# Side-chain requirements of a minibinder against a DUF1894 protein

The target was a DUF1894 domain-containing protein from Sulfolobaceae. Its binding site combined strands rich in aromatic residues with a helical segment and several loops, and a 92-residue minibinder faced this surface mainly through its own strands. All structures and outcomes were computed, and none was confirmed by experiment.

Target sequence: MLLTNEMLNAKKVVHYKKEECDIYIIEKNDENYVLGIYRGNNTVYAKVTLPFVRWECESILYYPFGYFVFAEDENKLIEKIKIKMNELKSNVIG

Starting binder sequence: MSLFEKMVEKVENFAKAHEGLKFYMEDGNAIIVYERNGKFLNFLVHEDDEGEIYAMLLLRDPEGRALVIVQKLYTEDDLDKLFKKIEDFLNQ

Here is the predicted structure of the unmutated complex.
């Protein structure tokens, strides 16, 4: 399932499909965020971070800054991602 | 010990038992990484705010083909099954 700007309450969302993950570049509230999303059968992992990383799955995964999100359904995933984007803005930008 | 604390101990011990595996903690997550001979492995065990335990395992062979497993962990046996996949990968 593709994440949209409406789902994330974002101005713009760009998606890059890779072999092992989905990468999203999100513009929201005058900030940019990068997601790397890995999907299992019933569980999804997402790394939520800042745009200062190469937009490749391993680069995002190994980037030393960001938050880890696990969810078992899309609505919970979206809510956790939104929360973590807000935490990044609060903790990094102030 | 909580289930997560038992799992973290097992993850660290598993890493010590296998040459080349490196264990560390990051933001409360137990992590194993490995990179040798074109093989890459990243393994993460996480407990969320609700106490649910999850794992992500990424294996990449020298040809660049990847296996990704993302799942909830209910028991230590679920973790042991992931360790078996890691062992098989290391020995191939």
């Amino acid at each position: 399932m593709l994440l949209t700007n409406e789902m994330l309450n974002a101005k713009k969302v760009v998606h890059y499909k890779k072999e092992e993950c989905d990468i999203y570049i999100i513009e929201k509230n005058d900030e940019n965020y990068v997601l790397g999303i890995y999907r299992g059968n019933n569980t999804v992992y997402a790394k939520v971070t800042l745009p200062f990383v190469r937009w490749e799955c391993e680069s995002i995964l190994y980037y030393p800054f960001g938050y880890f999100v696990f969810a078992e359904d899309e609505n919970k995933l979206i809510e956790k991602i939104k929360i973590k984007m807000n935490e990044l803005k609060s903790n990094v930008i102030g | 010990m909580s289930l997560f604390e038992k799992m973290v101990e097992k993850v660290e011990n598993f890493a010590k038992a296998h040459e080349g595996l490196k264990f560390y903690m990051e933001d409360g997550n137990a992590i194993i990484v490995y990179e040798r001979n074109g093989k890459f492995l990243n393994f993460l065990v996480h407990e969320d705010d609700e106490g649910e335990i999850y794992a992500m395992l990424l294996l990449r062979d020298p040809e660049g083909r990847a296996l990704v497993i993302v799942q909830k962990l209910y028991t230590e046996d679920d973790l042991d099954k992931l360790f078996k996949k890691i062992e098989d990968f290391l020995n191939q």

Mutations refer to the binder. Each mutant was compared with the parent sequence, meaning the best design up to that point, and its mutations were carried forward only if it replaced that parent.

## The central strands and their surroundings

Our calculations indicated that p.Asn42Phe strongly favored complex formation. In strand 3, Asn42 had rested against target Leu61 and Tyr62. Phenylalanine kept both partners, while binder Met56 gained contact with target Tyr38. A nonpolar ring probably suited this hydrophobic helical surface better than an amide, which is costly to remove from water. The mutant became the parent sequence.

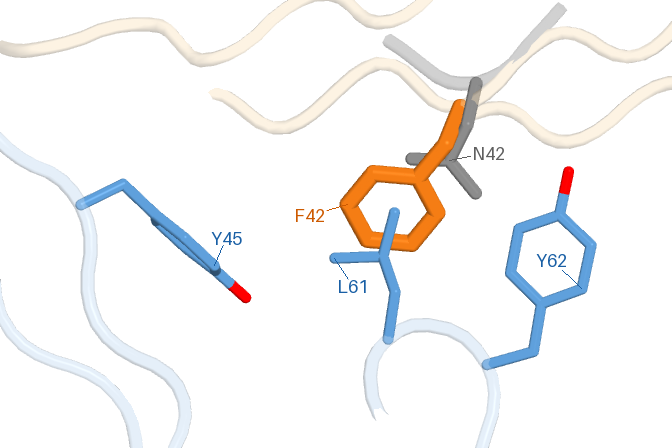
The p.Asn42Phe mutation near target Tyr45, Leu61 and Tyr62, with the old side chain in gray, the new one in orange and target residues in blue. Only one of the repeated predictions is pictured each time, with dashes for its possible hydrogen bonds; the discussion ignores those that don't recur across predictions.

Adding p.Asn29Phe/p.Phe42Trp/p.Gly64Asn was predicted to make binding much weaker. In the parent, Asn29 lay against target Phe68, Phe42 met target Leu61 and Tyr62, and Gly64 grazed target Glu19. The mutant could not be placed reliably on the target. Crowding by the larger side chains was plausible, but no single mutation could be blamed.

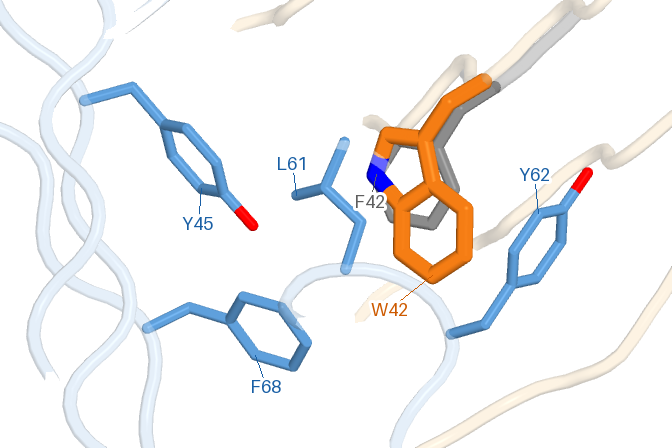
The p.Phe42Trp component of the triple mutant, with target Tyr45, Leu61, Tyr62 and Phe68.

With p.Gln71Glu, the modelled binder appeared to bind about as tightly as its parent. Glutamine and glutamate alike only brushed target Thr43 from strand 5, suggesting that the added charge lay too far outside the interface to matter.

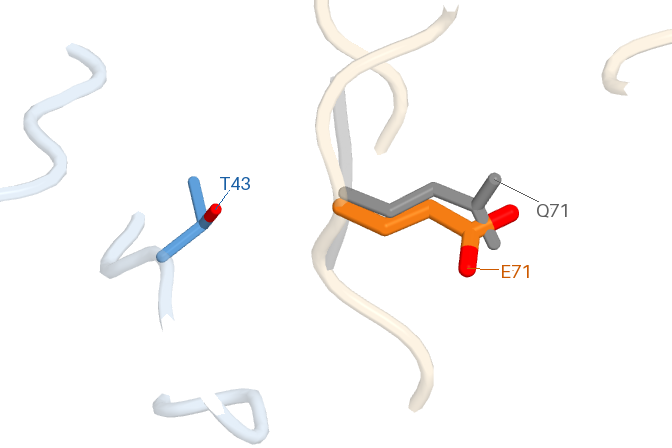
The p.Gln71Glu mutation beside target Thr43.

The p.Met56Phe mutant showed a predicted loss of affinity. Both side chains reached from strand 4 to target Tyr38, Tyr45, Leu61 and Phe70, although binder Asn29 lost contact with target Phe68. The unchanged local partners did not explain the decline. Flexible methionine may have fitted among these bulky residues more easily than a rigid ring.

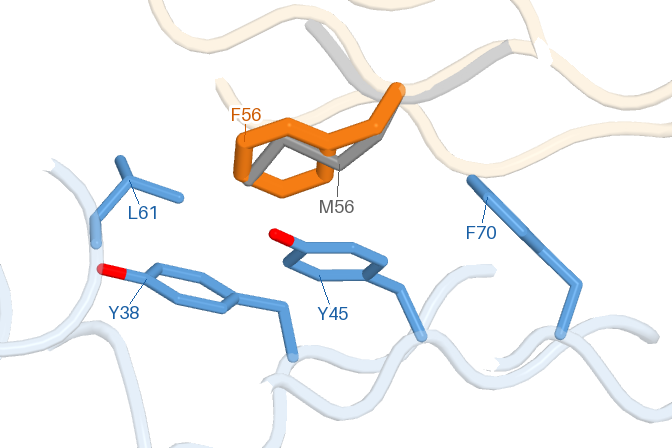
The p.Met56Phe mutation among target Tyr38, Tyr45, Leu61 and Phe70.

For p.Leu58Phe, computed binding was much stronger. Leu58, also in strand 4, had made only glancing contact with target Glu20, Tyr38, Glu58 and Leu61. Phenylalanine settled against all of them and reached target Cys57, probably filling space that leucine had left open. Elsewhere, binder Tyr34 gained a backbone hydrogen bond to target Tyr62, while binder Tyr54 lost its hydrogen bond to target Glu72. This mutant, carrying Phe42 and Phe58, became the parent sequence.

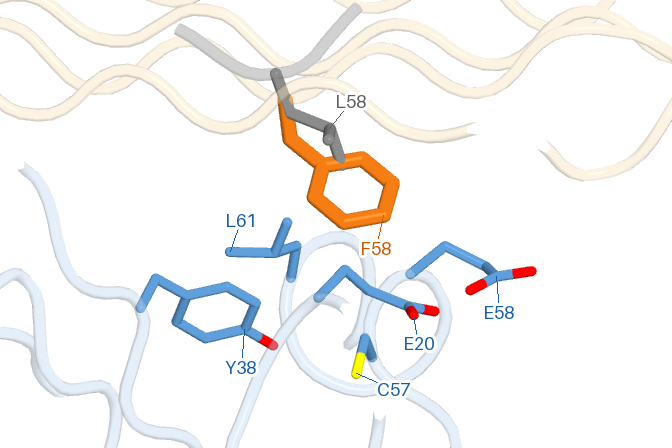
The p.Leu58Phe mutation with target Glu20, Tyr38, Cys57, Glu58 and Leu61.

## The target helix and adjoining loop

Our calculations indicated that p.Glu26Lys was essentially neutral toward complex formation. Glu26 in strand 1 had scarcely reached target Pro64, whereas lysine donated a hydrogen bond to the backbone of that loop residue. Competition from water may have left the bond with little net value, and the parent was retained.

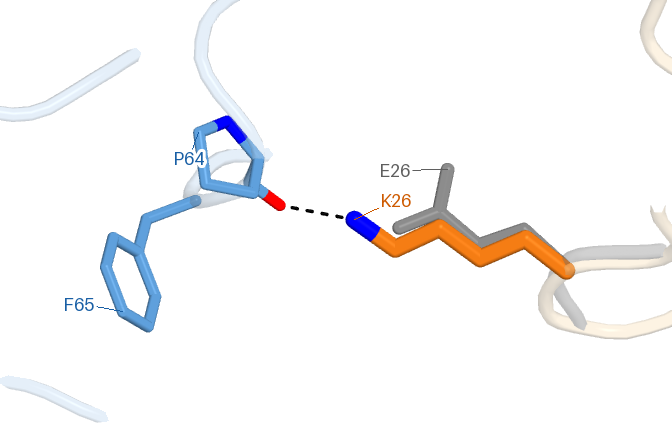
The p.Glu26Lys mutation near target Pro64 and Phe65.

Introducing p.Phe40Leu was expected to make little difference to binding. At this strand 3 position, a marginal contact with target Tyr62 gave way to packing against target Glu58, while binder Phe58 lost contact with target Tyr38. The gain and loss may have offset one another.

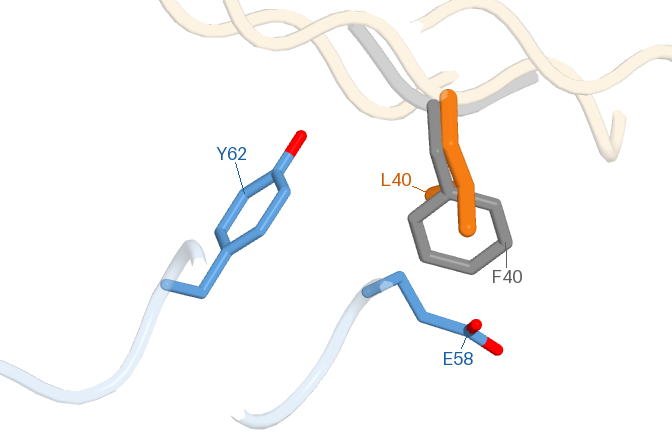
The p.Phe40Leu mutation with target Glu58 and Tyr62.

With p.Phe42Trp alone, the binder was predicted to hold the target about as tightly as before. Tryptophan preserved the packing against target Leu61 and Tyr62, although the backbone hydrogen bonds from binder Tyr34 and Leu41 to that tyrosine disappeared. The position therefore seemed to accept either aromatic residue. Tryptophan by itself became a less likely cause of the earlier triple mutant's decline, though the parent had since changed.

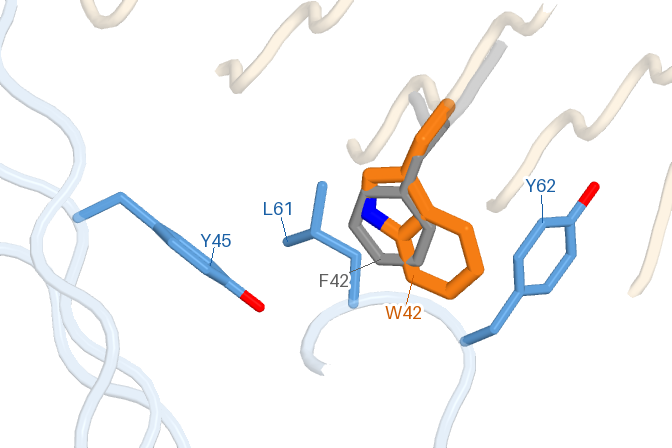
The single p.Phe42Trp mutation with target Tyr45, Leu61 and Tyr62.

## The aromatic face of the target

The p.Met56Val/p.Val68Tyr/p.Val70Leu mutant gave a large predicted loss of affinity. In the parent, Met56 contacted both the target's strands and its helix. In strand 5, binder Val68 met target Glu20 and Tyr38, and binder Val70 sat against target Tyr38, Thr43, Val44, Tyr45 and Phe70. No dependable bound arrangement emerged for the mutant. Shortening one side chain while enlarging its neighbors may have spoiled a close fit, but their effects could not be separated.

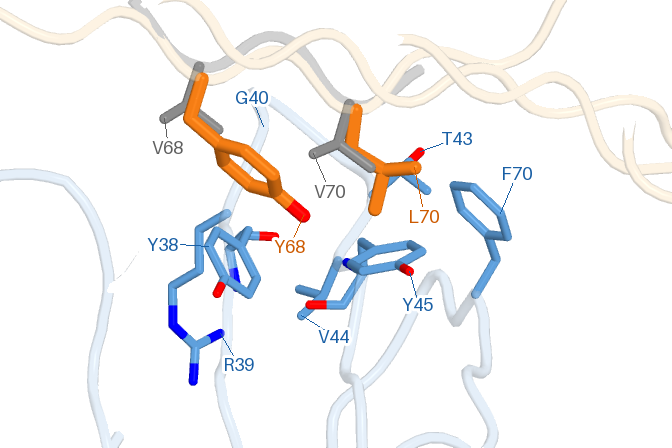
The p.Val70Leu and p.Val68Tyr mutations, superimposed on the parent's pose, with target Tyr38, Arg39, Gly40, Thr43, Val44, Tyr45 and Phe70.

For p.Phe40Leu/p.Phe42Gln/p.Leu44Gln, predicted binding was lower. Leu40 again met target Glu58, and Gln42 stayed against target Leu61 and Tyr62. Whereas Leu44 had contacted target Phe68 and Phe70, Gln44 kept the former and hydrogen-bonded to target Tyr45. Binder Met56 and Phe58 both lost contact with target Tyr38. Since p.Phe40Leu alone had been neutral, one or both glutamines were probably responsible, placing polar amides on a surface better suited to hydrophobic groups.

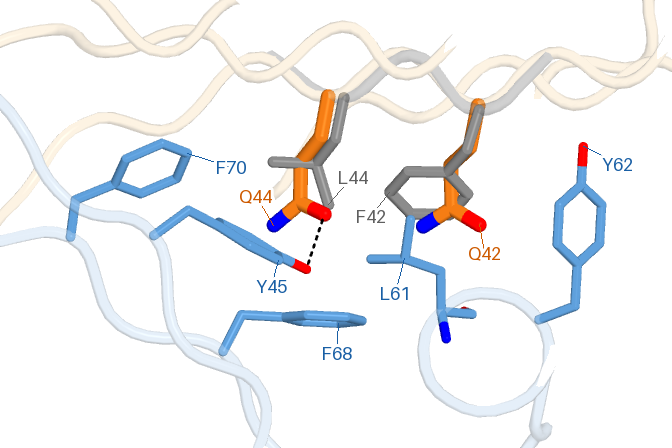
The p.Leu44Gln and p.Phe42Gln mutations with target Tyr45, Leu61, Tyr62, Phe68 and Phe70.

## The pocket and backbone contacts along the helix

In our calculations, p.Phe58Tyr neither favored nor disfavored the complex appreciably. Tyrosine kept the packing partners of phenylalanine except target Cys57, and added a hydrogen bond to target Glu20. However, the backbone hydrogen bonds to target Tyr62 were lost, and binder Glu35 came near the similarly charged target Glu58. The shared ring probably supplied most of the benefit at this position.

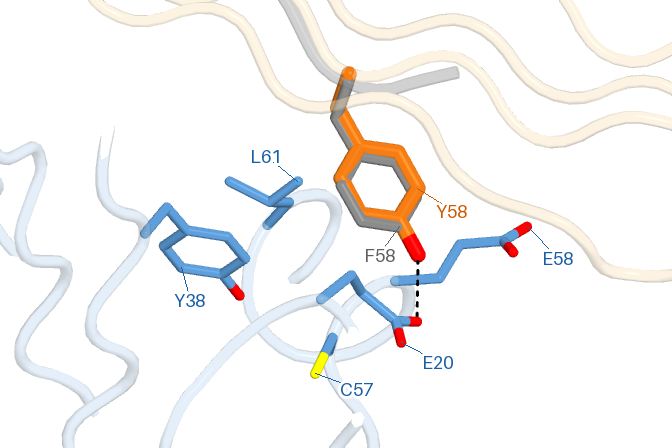
The p.Phe58Tyr mutation among target Glu20, Tyr38, Cys57, Glu58 and Leu61.

Introducing p.Phe58Ala was predicted to weaken binding greatly. Where the ring had spanned target Glu20, Tyr38, Cys57, Glu58 and Leu61, the methyl group only skimmed Tyr38 and Leu61. Together with the leucine and tyrosine results, this suggested that the pocket needed a large aromatic side chain to fill it.

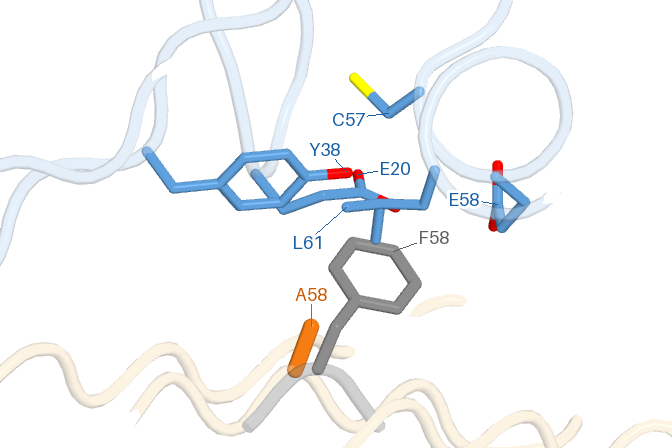
The p.Phe58Ala mutation among target Glu20, Tyr38, Cys57, Glu58 and Leu61.

With p.Leu41Phe, the modelled complex appeared about as tight as that of the parent. Both residues formed a backbone hydrogen bond from strand 3 to target Tyr62. Because the contact used the main chain, the identity of the side chain presumably mattered little.

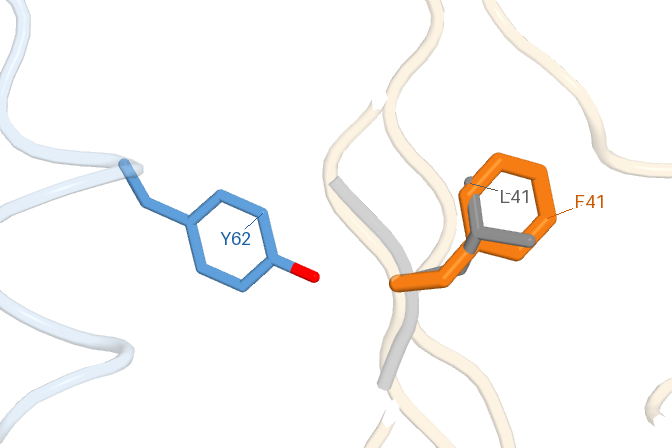
The p.Leu41Phe mutation beside target Tyr62.

## The region around target Phe68 and Phe70

The p.His46Leu mutant produced a large drop in predicted affinity. His46 in strand 3 had lain against both target Phe68 and Phe70, whereas leucine reached only Phe70. Greater hydrophobicity was thus insufficient here. The flat imidazole probably fitted the two aromatic rings in a way that a branched aliphatic group could not.

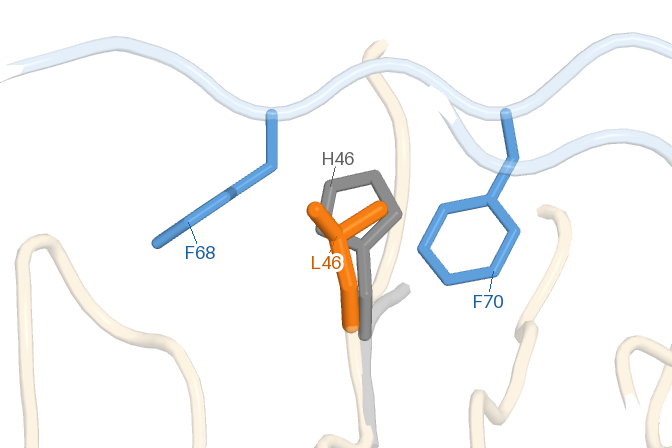
The p.His46Leu mutation with target Phe68 and Phe70.

For p.His46Arg, computed binding was lower, though the decline was smaller than with leucine. Arginine likewise kept target Phe70 and lost Phe68, and binder Val68 no longer contacted target Tyr38. Its planar guanidinium group may have partly substituted for a ring, but the contacts did not explain the difference in severity.

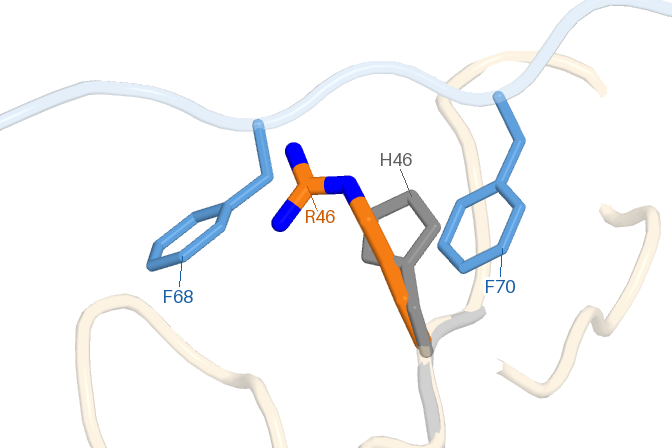
The p.His46Arg mutation with target Phe68 and Phe70.

Our calculations indicated that p.Phe43Leu/p.His46Tyr/p.Phe58Tyr was roughly neutral toward complex formation. Binder position 43 had no persistent target contact with either residue, and Tyr58 again hydrogen-bonded to target Glu20. Tyr46, like histidine, engaged both target Phe68 and Phe70, although binder Asn29 lost its contact with Phe68. This was consistent with a preference for an aromatic ring at position 46, though tyrosine was not tested there alone. The parent remained unchanged.

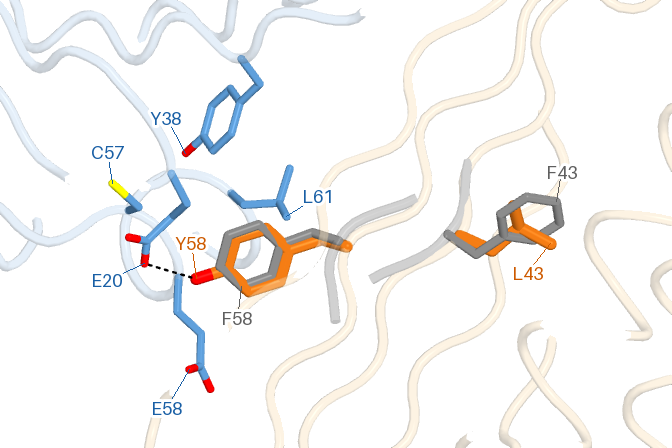
The p.Phe58Tyr and p.Phe43Leu mutations with target Glu20, Tyr38, Cys57, Glu58 and Leu61.

## The polar rim

Adding p.Glu26Lys/p.Glu35Arg/p.Arg60Lys was predicted to make binding tighter. Lys26 again bonded to the backbone of target Pro64. In strand 2, Arg35 leaned on target Tyr62, which Glu35 had hardly reached, and in strand 4, Lys60 preserved arginine's salt bridges to target Glu20 and Glu58. Target Tyr62 meanwhile lost its backbone hydrogen bonds and its contact with binder Phe42.

Because p.Glu26Lys alone had been neutral and position 60 kept its partners, p.Glu35Arg was a plausible contributor, adding packing and reversing a negative charge near an acidic patch of the target. No mutant isolated that effect, however. All three mutations entered the parent sequence.

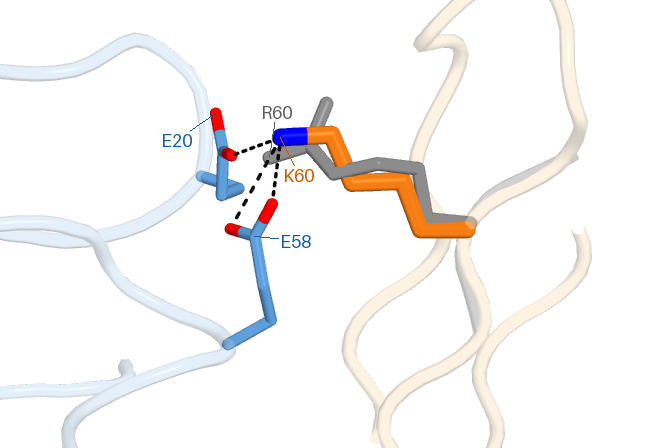
The p.Arg60Lys mutation with target Glu20 and Glu58.

With p.Asn29Val, the binder was predicted to bind far less tightly. Asn29 in strand 2 had rested on target Phe68, whereas valine made no lasting contact with the target. Binder His46 also lost Phe68, which instead met binder Ile31 and Phe42. The Asn29 contact had disappeared in an earlier neutral mutant, so its loss was an incomplete explanation. Branched valine may have disturbed a local backbone shape that asparagine allowed, altering the packing nearby. The mutation was not retained.

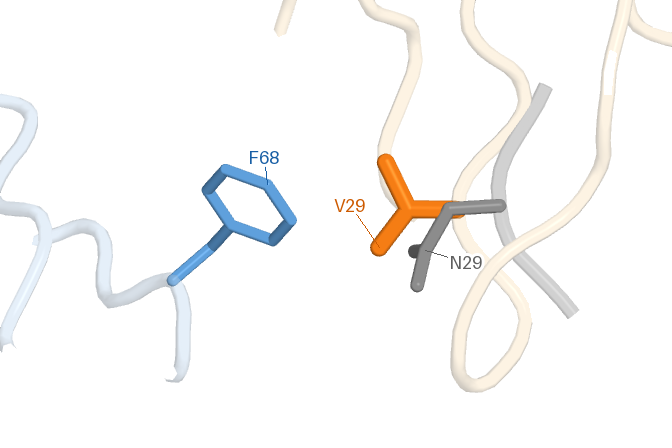
The p.Asn29Val mutation beside target Phe68.

## The interface as a whole

The best design overall carried p.Glu26Lys/p.Glu35Arg/p.Asn42Phe/p.Leu58Phe/p.Arg60Lys. Its predicted binding was far better than that of the starting sequence, and its interface was modelled with confidence.

Final binder sequence: MSLFEKMVEKVENFAKAHEGLKFYMKDGNAIIVYRRNGKFLFFLVHEDDEGEIYAMLFLKDPEGRALVIVQKLYTEDDLDKLFKKIEDFLNQ

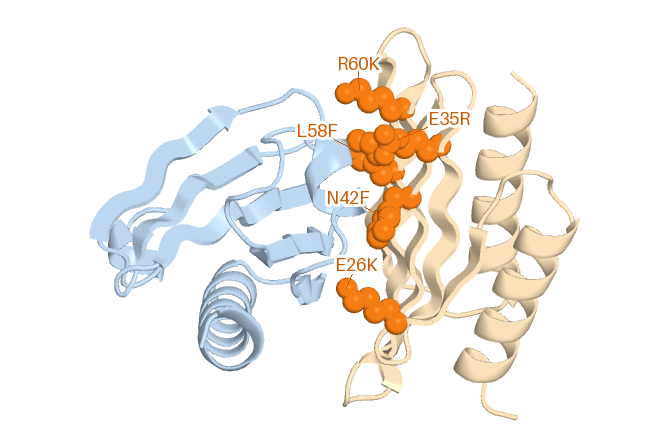
The whole final complex, with the target in pale blue, the binder in pale orange and the side chains that differ from the start as orange spheres.

The predictions favored a closely fitted, largely hydrophobic face on binder strands 3 to 5. The clearest preferences were for phenylalanine or tryptophan at position 42, against target Leu61, and phenylalanine or tyrosine at position 58, between target Tyr38 and the helix. Binder Met56 was preferred to phenylalanine. Binder Leu44, Val68 and Val70 completed this face, although they were varied only in combinations. Beside target Phe68 and Phe70, the predictions favored keeping binder Asn29 and a ring at position 46, either histidine or possibly tyrosine.

At the rim, the favored design placed a basic residue at position 60 against target Glu20 and Glu58, accompanied by binder Lys26 and Arg35. Binder positions 40, 41 and 71 tolerated the substitutions tried, and an extra hydrogen bond did not by itself improve predicted binding. The predictions argued against small or aliphatic residues at position 58, leucine or arginine at 46, valine at 29, polar amides across 42 and 44, and shortening position 56 while enlarging 68 and 70.